User: What surface of the target does this binder cover? The target is a HicB-like antitoxin domain-containing protein from the Patescibacteria group, possibly just one domain of it, and the design is an 85-residue minibinder.

Target sequence: MKIPKDKRIFPVIIEQDEDGFFVAINPTFSGCYSQGKTIEEALANVREATELCLEATAPADIGVPTNVSVHLITA

Starting binder: QSMVEKFRLAQLLLFQLGLTPEAREIQRKLMSAVREWRRYRDEIGEEEREYLVEAFGELAEETDDPELKALFEKMREQAEEMPNQ

The two are predicted to dock like this:
């Protein structure tokens, strides 16, 4: 997927909880998560949570996320 | 301290309590209040103010953490003082 040059990207981690809800977490900001009955709903809700975090953060302190990778490990 | 800053502090305090089912329910209600506040913050009417006042009151009542409860009560007071359009 090509990312538009003028948009910020954020990693989102999706978990499904014991009740079957999807929890979407943006690890870029502490406490930035939401949930939904579907993955699509959870993603939309975490976008709103992310927008709050962006509004509360000084613009000079927000980098443009251009190099994001996610790696899985076992322990 | 602006309402946005208080919303953000509430997110952080709530996250420190962990991702328990109780904390997630409070988080869900917090984000509903954020959505309503952002929708109307420049043109808030009396009905919207009353909704926010009630929402923050319920959040304060439902949380056991004293710092978070005090924050929600301050947010309720700030909503009561918001100017009308």
């Amino acid at each position: 997927m090509k990312i538009p040059k003028d948009k910020r990207i954020f990693p989102v981690i999706i978990e499904q909880d014991e009740d079957g809800f999807f929890v979407a977490i943006n690890p870029t900001f502490s406490g930035c998560y939401s949930q939904g009955k579907t993955i699509e709903e959870a993603l939309a809700n975490v976008r709103e949570a992310t927008e709050l975090c962006l509004e509360a953060t000084a613009p000079a302190d927000i980098g443009v996320p251009t190099n994001v990778s996610v790696h899985l490990i076992t322990a | 301290q602006s309402m946005v800053e208080k919303f953000r502090l509430a997110q952080l305090l709530l996250f420190q309590l962990g991702l328990t089912p109780e904390a997630r329910e409070i988080q869900r209600k917090l984000m509903s209040a954020v959505r309503e506040w952002r929708r109307y913050r420049d043109e808030i009417g009396e009905e919207e103010r009353e909704y926010l006042v009630e929402a923050f009151g319920e959040l304060a009542e439902e949380t056991d953490d004293p710092e978070l409860k005090a924050l929600f009560e301050k947010m309720r007071e700030q909503a009561e003082e918001m100017p009308n359009q």

Expert: Two binder helices cover a target helix bearing Leu52 among several glutamates, the strands around Tyr33 and Asp17, and the loop containing Ser30 and Gly31. Every structure and binding effect here is a computed estimate, presumably reasonable but not measured.

User: Taking the best design so far as the parent sequence at each step, is the R38I variant a stronger or weaker binder?

Expert: Binder Arg38, on the second helix, forms salt bridges with target Glu51 and Glu55. The variant is predicted to be much weaker, with no reliable placement. Losing both charge pairs may be more than this interface can absorb.

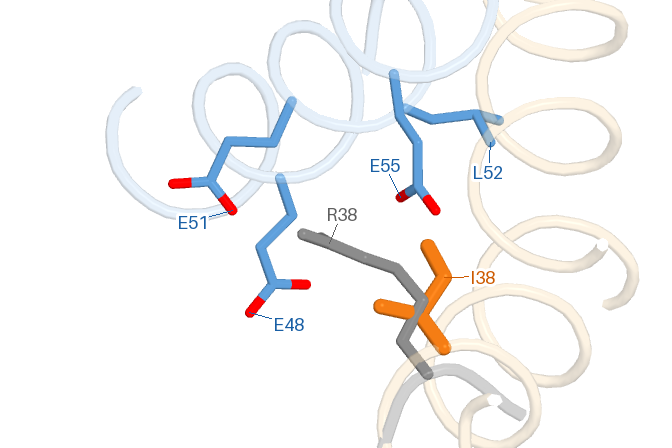
R38I is overlaid on the parent pose near target Glu51 and Glu55, with the old side chain gray, the new one orange and target residues blue. Dashes in these pictures mark polar contacts in a single prediction; a bond that most other predictions lack is treated as absent in the text.

User: What happens to binding if we go with Q11T?

Expert: Binder Gln11, on the first helix, rests against target Leu52. Predicted binding gets weaker. The new contacts are uncertain, but threonine is shorter and less suited to a helix, and either could matter.

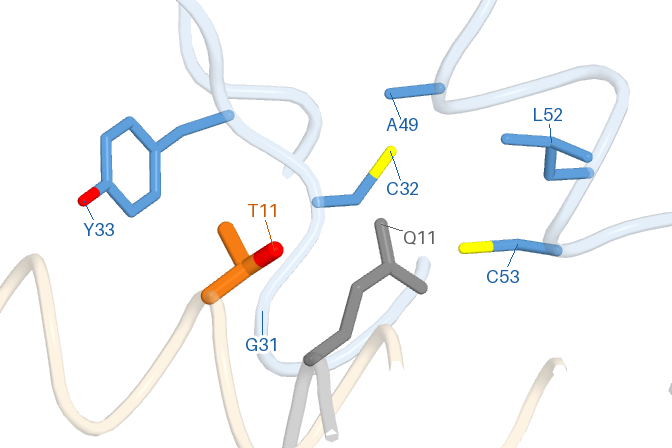
Q11T is shown near target Gly31, Tyr33 and Leu52.

User: Can L12F, L19E and R38Y together be regarded as beneficial?

Expert: Binder Leu12 touches target Ser30, Leu19 in the binder's loop meets target Tyr33, and binder Arg38 holds the two glutamates. The combination is predicted to be highly detrimental. It yields no dependable complex, and the blame cannot be divided among the three.

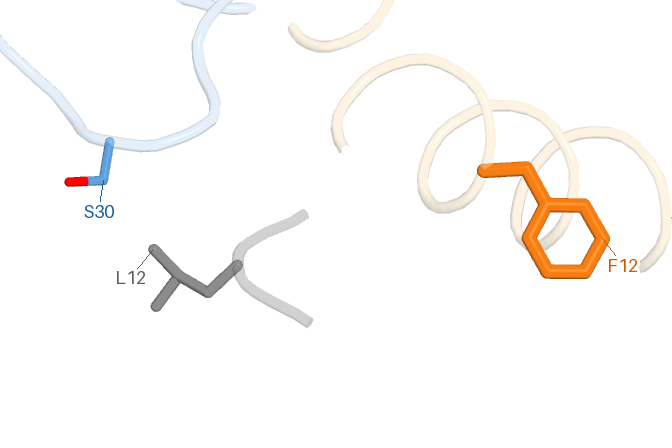
L12F is overlaid on the parent pose beside target Ser30.

User: Is it correct to say that the R8I, Q27M and M31N variant outperforms the parent sequence?

Expert: Binder Arg8 and Gln27 hydrogen-bond to the target backbone at Ser30 and Tyr33 respectively, while binder Met31 lies against target Ala49 and Leu52. No, it is expected to underperform badly. Its position is unresolved, though neither isoleucine nor methionine could replace those side-chain hydrogen bonds, which may contribute.

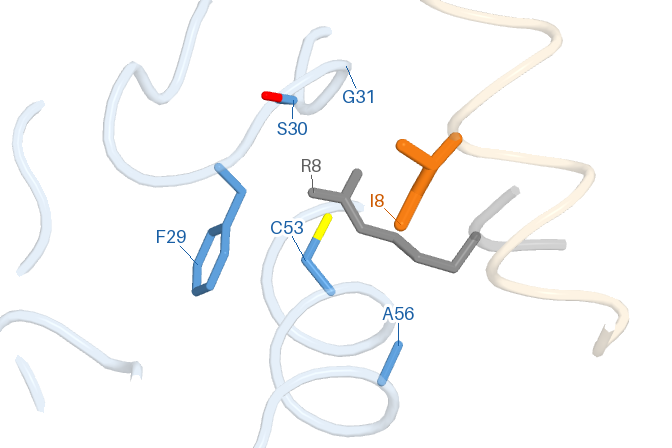
R8I is shown near target Ser30, Cys53 and Ala56.

User: How would you characterise the impact of Q11F on the bound state?

Expert: This again replaces the binder glutamine next to target Leu52. The modelled bound state is destabilised, and no clear arrangement emerges. A nearby leucine is apparently not enough to make an aromatic ring welcome.

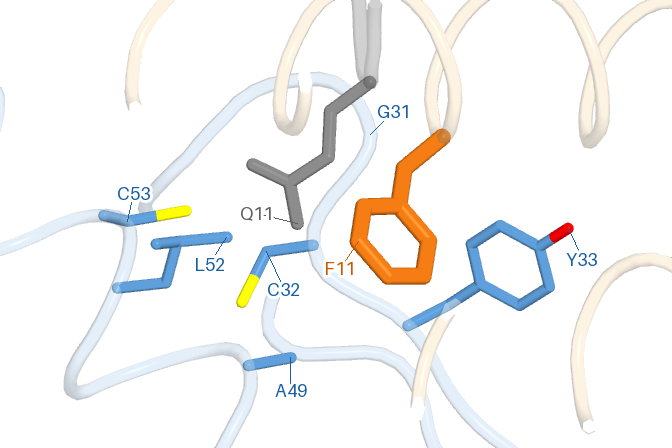
Q11F is shown among target Tyr33, Ala49 and Leu52.

User: Is the L19D variant stronger or weaker than the parent sequence?

Expert: Binder Leu19 leans on target Tyr33. The prediction is much weaker binding, without a trustworthy structure. Aspartate probably gives up a hydrophobic contact while bringing negative charge toward an already acidic surface.

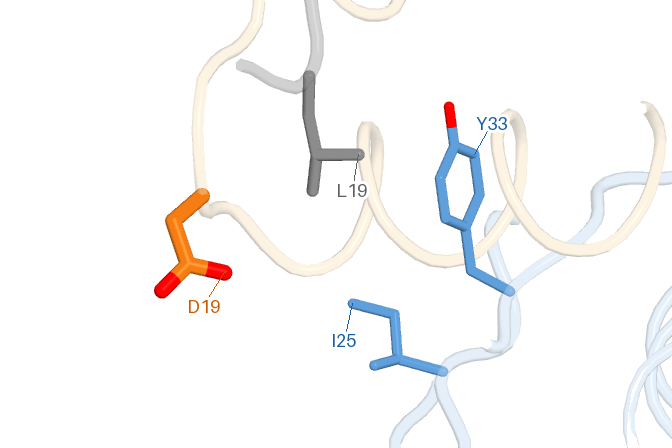
L19D is overlaid on the parent pose near target Ile25 and Tyr33.

User: What happens if we go with Q27K?

Expert: Binder Gln27, on the second helix, touches target Tyr33 and hydrogen-bonds to its backbone. Computed binding gets weaker. The geometry is uncertain, but lysine may be a poor stand-in for a neutral amide that both donates and accepts hydrogen bonds.

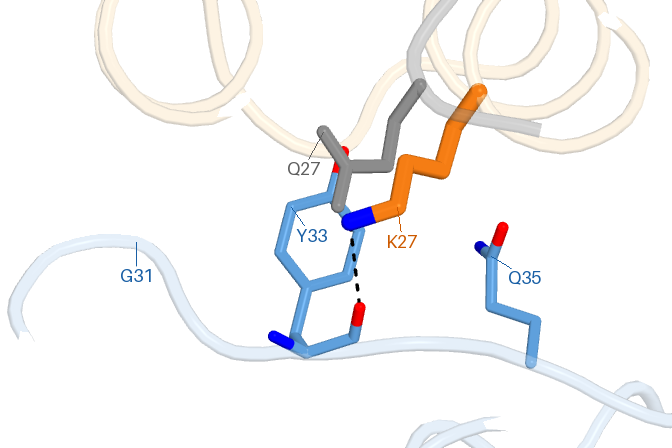
Q27K is shown near target Gly31, Tyr33 and Gln35.

User: Are F15R, R24N and R35A beneficial for engaging the target?

Expert: Binder Phe15 covers target Ser30, Gly31 and Tyr33, while binder Arg24 and Arg35 pair with target Asp17 and Glu48 respectively. No, the set is predicted to be detrimental, and its docking is unclear. Removing an aromatic contact and two salt bridges is a plausible cause, though their separate costs are unknown.

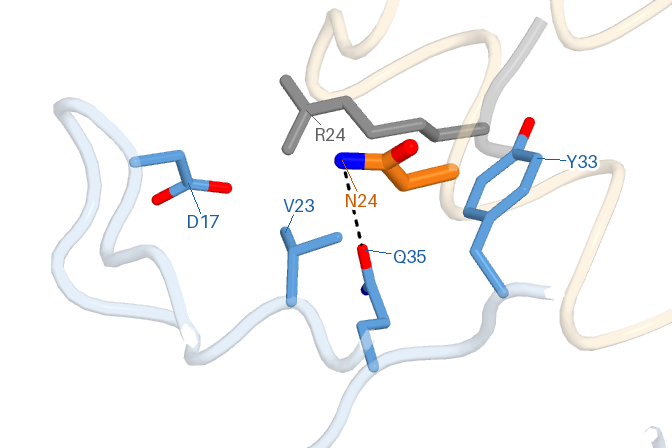
R24N is shown near target Asp17, Tyr33 and Gln35.

User: Is it fair to say that R8Q outperforms the parent sequence?

Expert: Binder Arg8, on the first helix, bonds to the backbone of target Ser30 and touches Cys53 and Ala56. Yes, the variant is predicted to outperform it by a wide margin, and becomes the parent sequence.

Binder Gln8 keeps the bond to target Ser30 and the contact with Cys53, and the pose shifts. Binder Gln11 leaves target Leu52 and gains hydrogen bonds with target Gly31 and Tyr33, while binder Val4 and Phe15 lose contact with target Glu55 and Ser30 respectively. The shorter side chain may let the helix settle against the target's loop and strand without giving up its hydrogen bond.

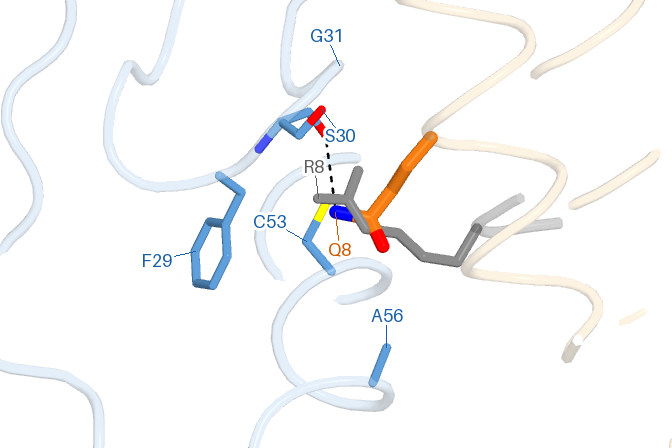
R8Q is shown near target Ser30, Gly31 and Cys53.

User: With Gln8 in the binder, does R38I make it stronger or weaker?

Expert: Binder Arg38 still pairs with target Glu51 and Glu55, and also touches Leu52. Predicted binding is much weaker, with no settled pose. The shifted interface apparently still depends on those salt bridges.

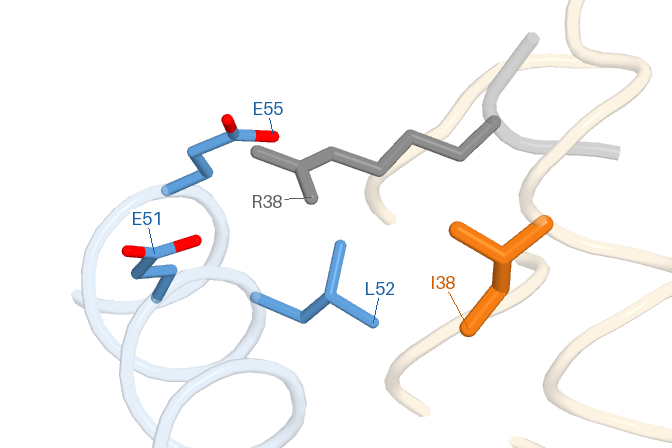
R38I is shown beside target Glu51, Leu52 and Glu55.

User: What happens to binding with Q11F, Q27L and R38N?

Expert: Binder Gln11 now bonds to the target backbone at Gly31 and Tyr33, binder Gln27 bonds to target Gln35, and binder Arg38 holds its glutamates. Binding is expected to weaken sharply. No reliable contacts emerge, but stripping polar interactions from both helices is a likely reason.

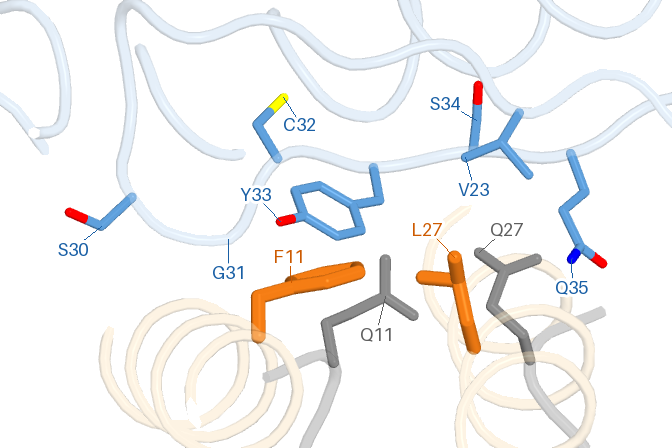
Q11F and Q27L are shown near target Gly31, Tyr33 and Gln35.

User: Can F7I, Q11T and R38D be considered beneficial?

Expert: Binder Phe7 sits against target Leu52, and binder Gln11 and Arg38 make the bonds just described. No, the computed effect is strongly detrimental, leaving the placement in doubt. Aspartate could repel the target glutamates, and the two shorter, branched residues may not reach their partners.

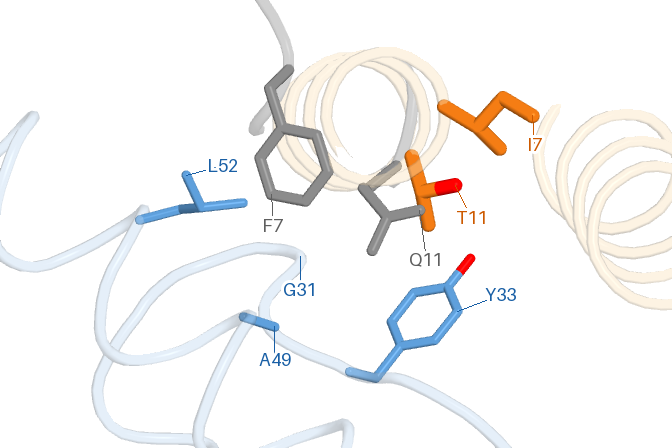
Q11T and F7I are shown near target Gly31, Tyr33 and Leu52.

User: Does the Q11W, L12N and M31V variant outperform the parent sequence?

Expert: Beside the backbone-binding Gln11, binder Leu12 now touches target Gly31, and across on the second helix Met31 touches target Glu48. No, it is predicted to fall far short, with no convincing complex. Tryptophan may crowd the target backbone, although the other substitutions could also be responsible.

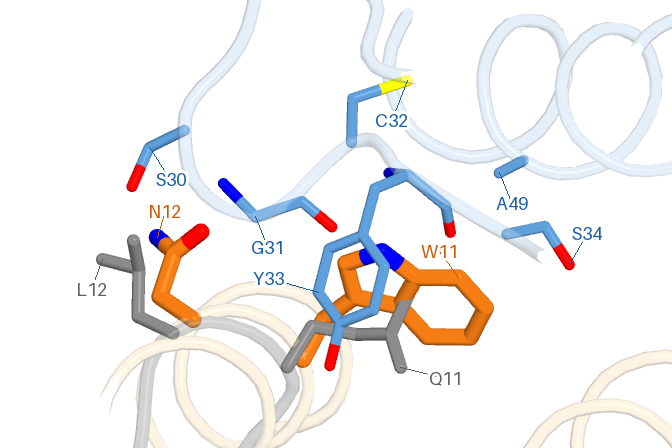
Q11W and L12N are overlaid on the parent pose near target Ser30, Gly31 and Tyr33.

User: How does R24L affect the bound state?

Expert: Binder Arg24, on the second helix, forms salt bridges with target Asp17 and Asp19 and lies against Phe21 and Gln35. The modelled bound state is greatly destabilised. Leucine retains only the contact with target Gln35, suggesting that this site needs both reach and positive charge.

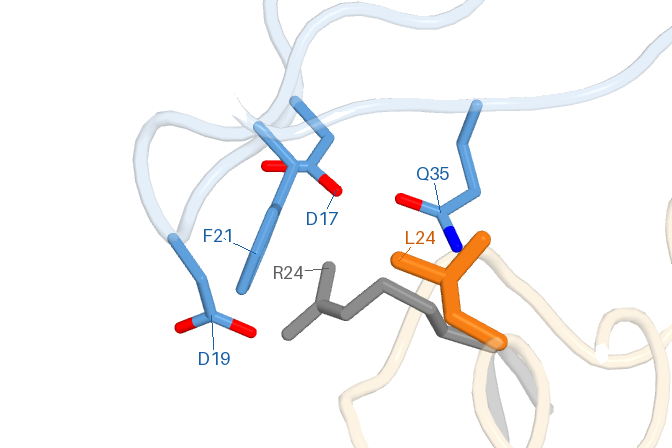
R24L is shown with target Asp17, Asp19, Phe21 and Gln35.

User: Is the Q11M variant a stronger or weaker binder?

Expert: The side chain of binder Gln11 hydrogen-bonds to the backbone of target Gly31 and Tyr33. The variant is predicted to be weaker. Methionine touches both residues and preserves the main-chain bond to target Tyr33, but the side-chain bonds disappear. Since the two residues are similar in size, the amide itself probably matters.

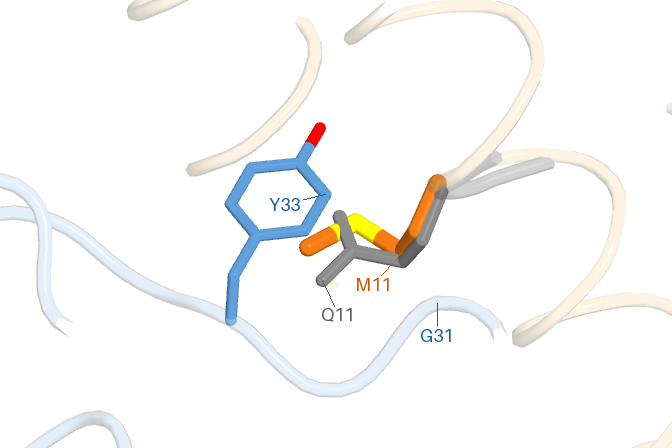
Q11M is shown against target Gly31 and Tyr33.

User: What happens if we go with L12F, F15L and Q27E?

Expert: Binder Leu12 meets target Gly31, binder Phe15 rests on target Ile25 and Tyr33, and binder Gln27 touches target Tyr33 and bonds to Gln35. Predicted binding gets much weaker, and the pose is undetermined. Exchanging the two hydrophobic shapes may spoil their fit, and the added negative charge may also hurt.

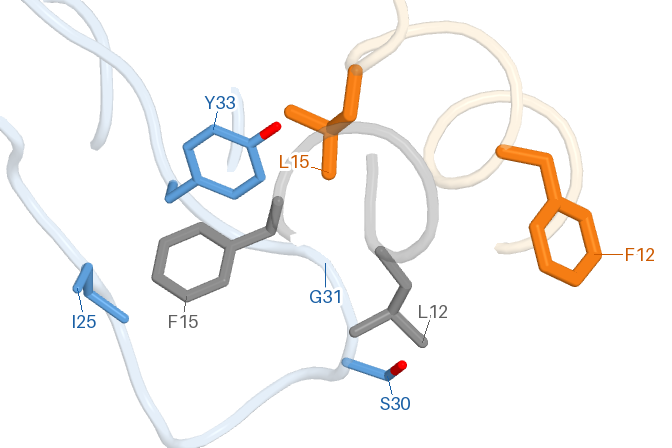
F15L and L12F are overlaid on the parent pose near target Ile25, Gly31 and Tyr33.

User: Can R24K, M31Q and R38I be regarded as beneficial?

Expert: Binder Arg24 pairs with target Asp17 and Asp19, binder Met31 touches target Glu48, and binder Arg38 pairs with target Glu51 and Glu55. Yes, the combination is predicted to be beneficial, and all three enter the parent sequence.

Binder Lys24 keeps both salt bridges and the contacts with target Phe21 and Gln35, adding a main-chain hydrogen bond to the latter. Binder Gln31 bonds to target Ser34, Glu48 and the backbone of Asn45, and touches Ala49. Binder Ile38 loses the salt bridges but stays against target Leu52 and Glu55. The new polar network may offset that loss, but no substitution can be credited individually, and R38I alone is strongly unfavorable in both earlier predictions.

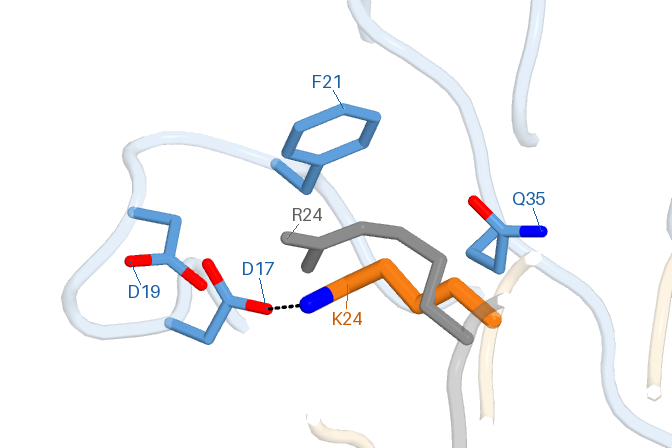
R24K is shown with target Asp17, Asp19, Phe21 and Gln35.

User: Which design is best overall?

Expert: The one carrying R8Q, R24K, M31Q and R38I. It has a confidently modelled interface and is predicted to bind far better than the starting design.

Final binder: QSMVEKFQLAQLLLFQLGLTPEAKEIQRKLQSAVREWIRYRDEIGEEEREYLVEAFGELAEETDDPELKALFEKMREQAEEMPNQ

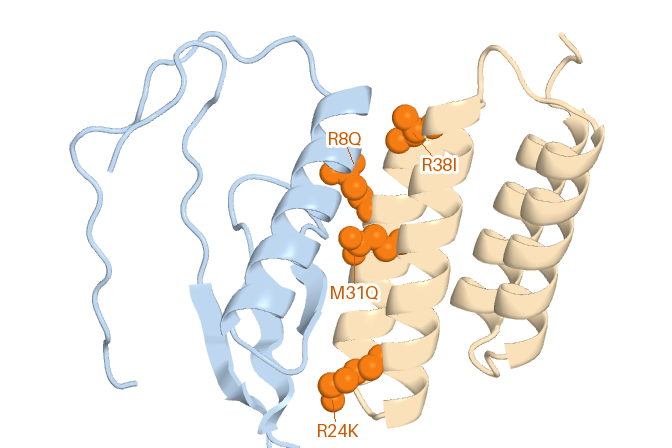
The final complex shows the target in pale blue and the binder in pale orange, with side chains that differ from the start as orange spheres.

User: What does this target want from a binder?

Expert: The predictions favor glutamines that hydrogen-bond along the target's loop and strand: binder Gln8 to target Ser30, binder Gln11 to target Gly31 and Tyr33, and binder Gln27 to target Ser34 and Gln35. Binder Gln31 links that strand to the target helix. They also favor a long, positive side chain at binder position 24, facing target Asp17 and Asp19.

Around these, the preferred design keeps hydrophobic contacts, with binder Phe7 and Val34 on target Leu52, binder Phe15 on target Ile25 and Tyr33, and binder Leu19 on target Val23. Binder Arg35 and Arg41 pair with target Glu48 and Glu55. Most of these supporting positions are not tested individually.

The predictions argue against threonine or hydrophobic residues at binder position 11, aspartate at 19, leucine at 24 and lysine at 27. At position 38 they favor keeping arginine unless other changes compensate, since isoleucine succeeds only alongside binder Lys24 and Gln31.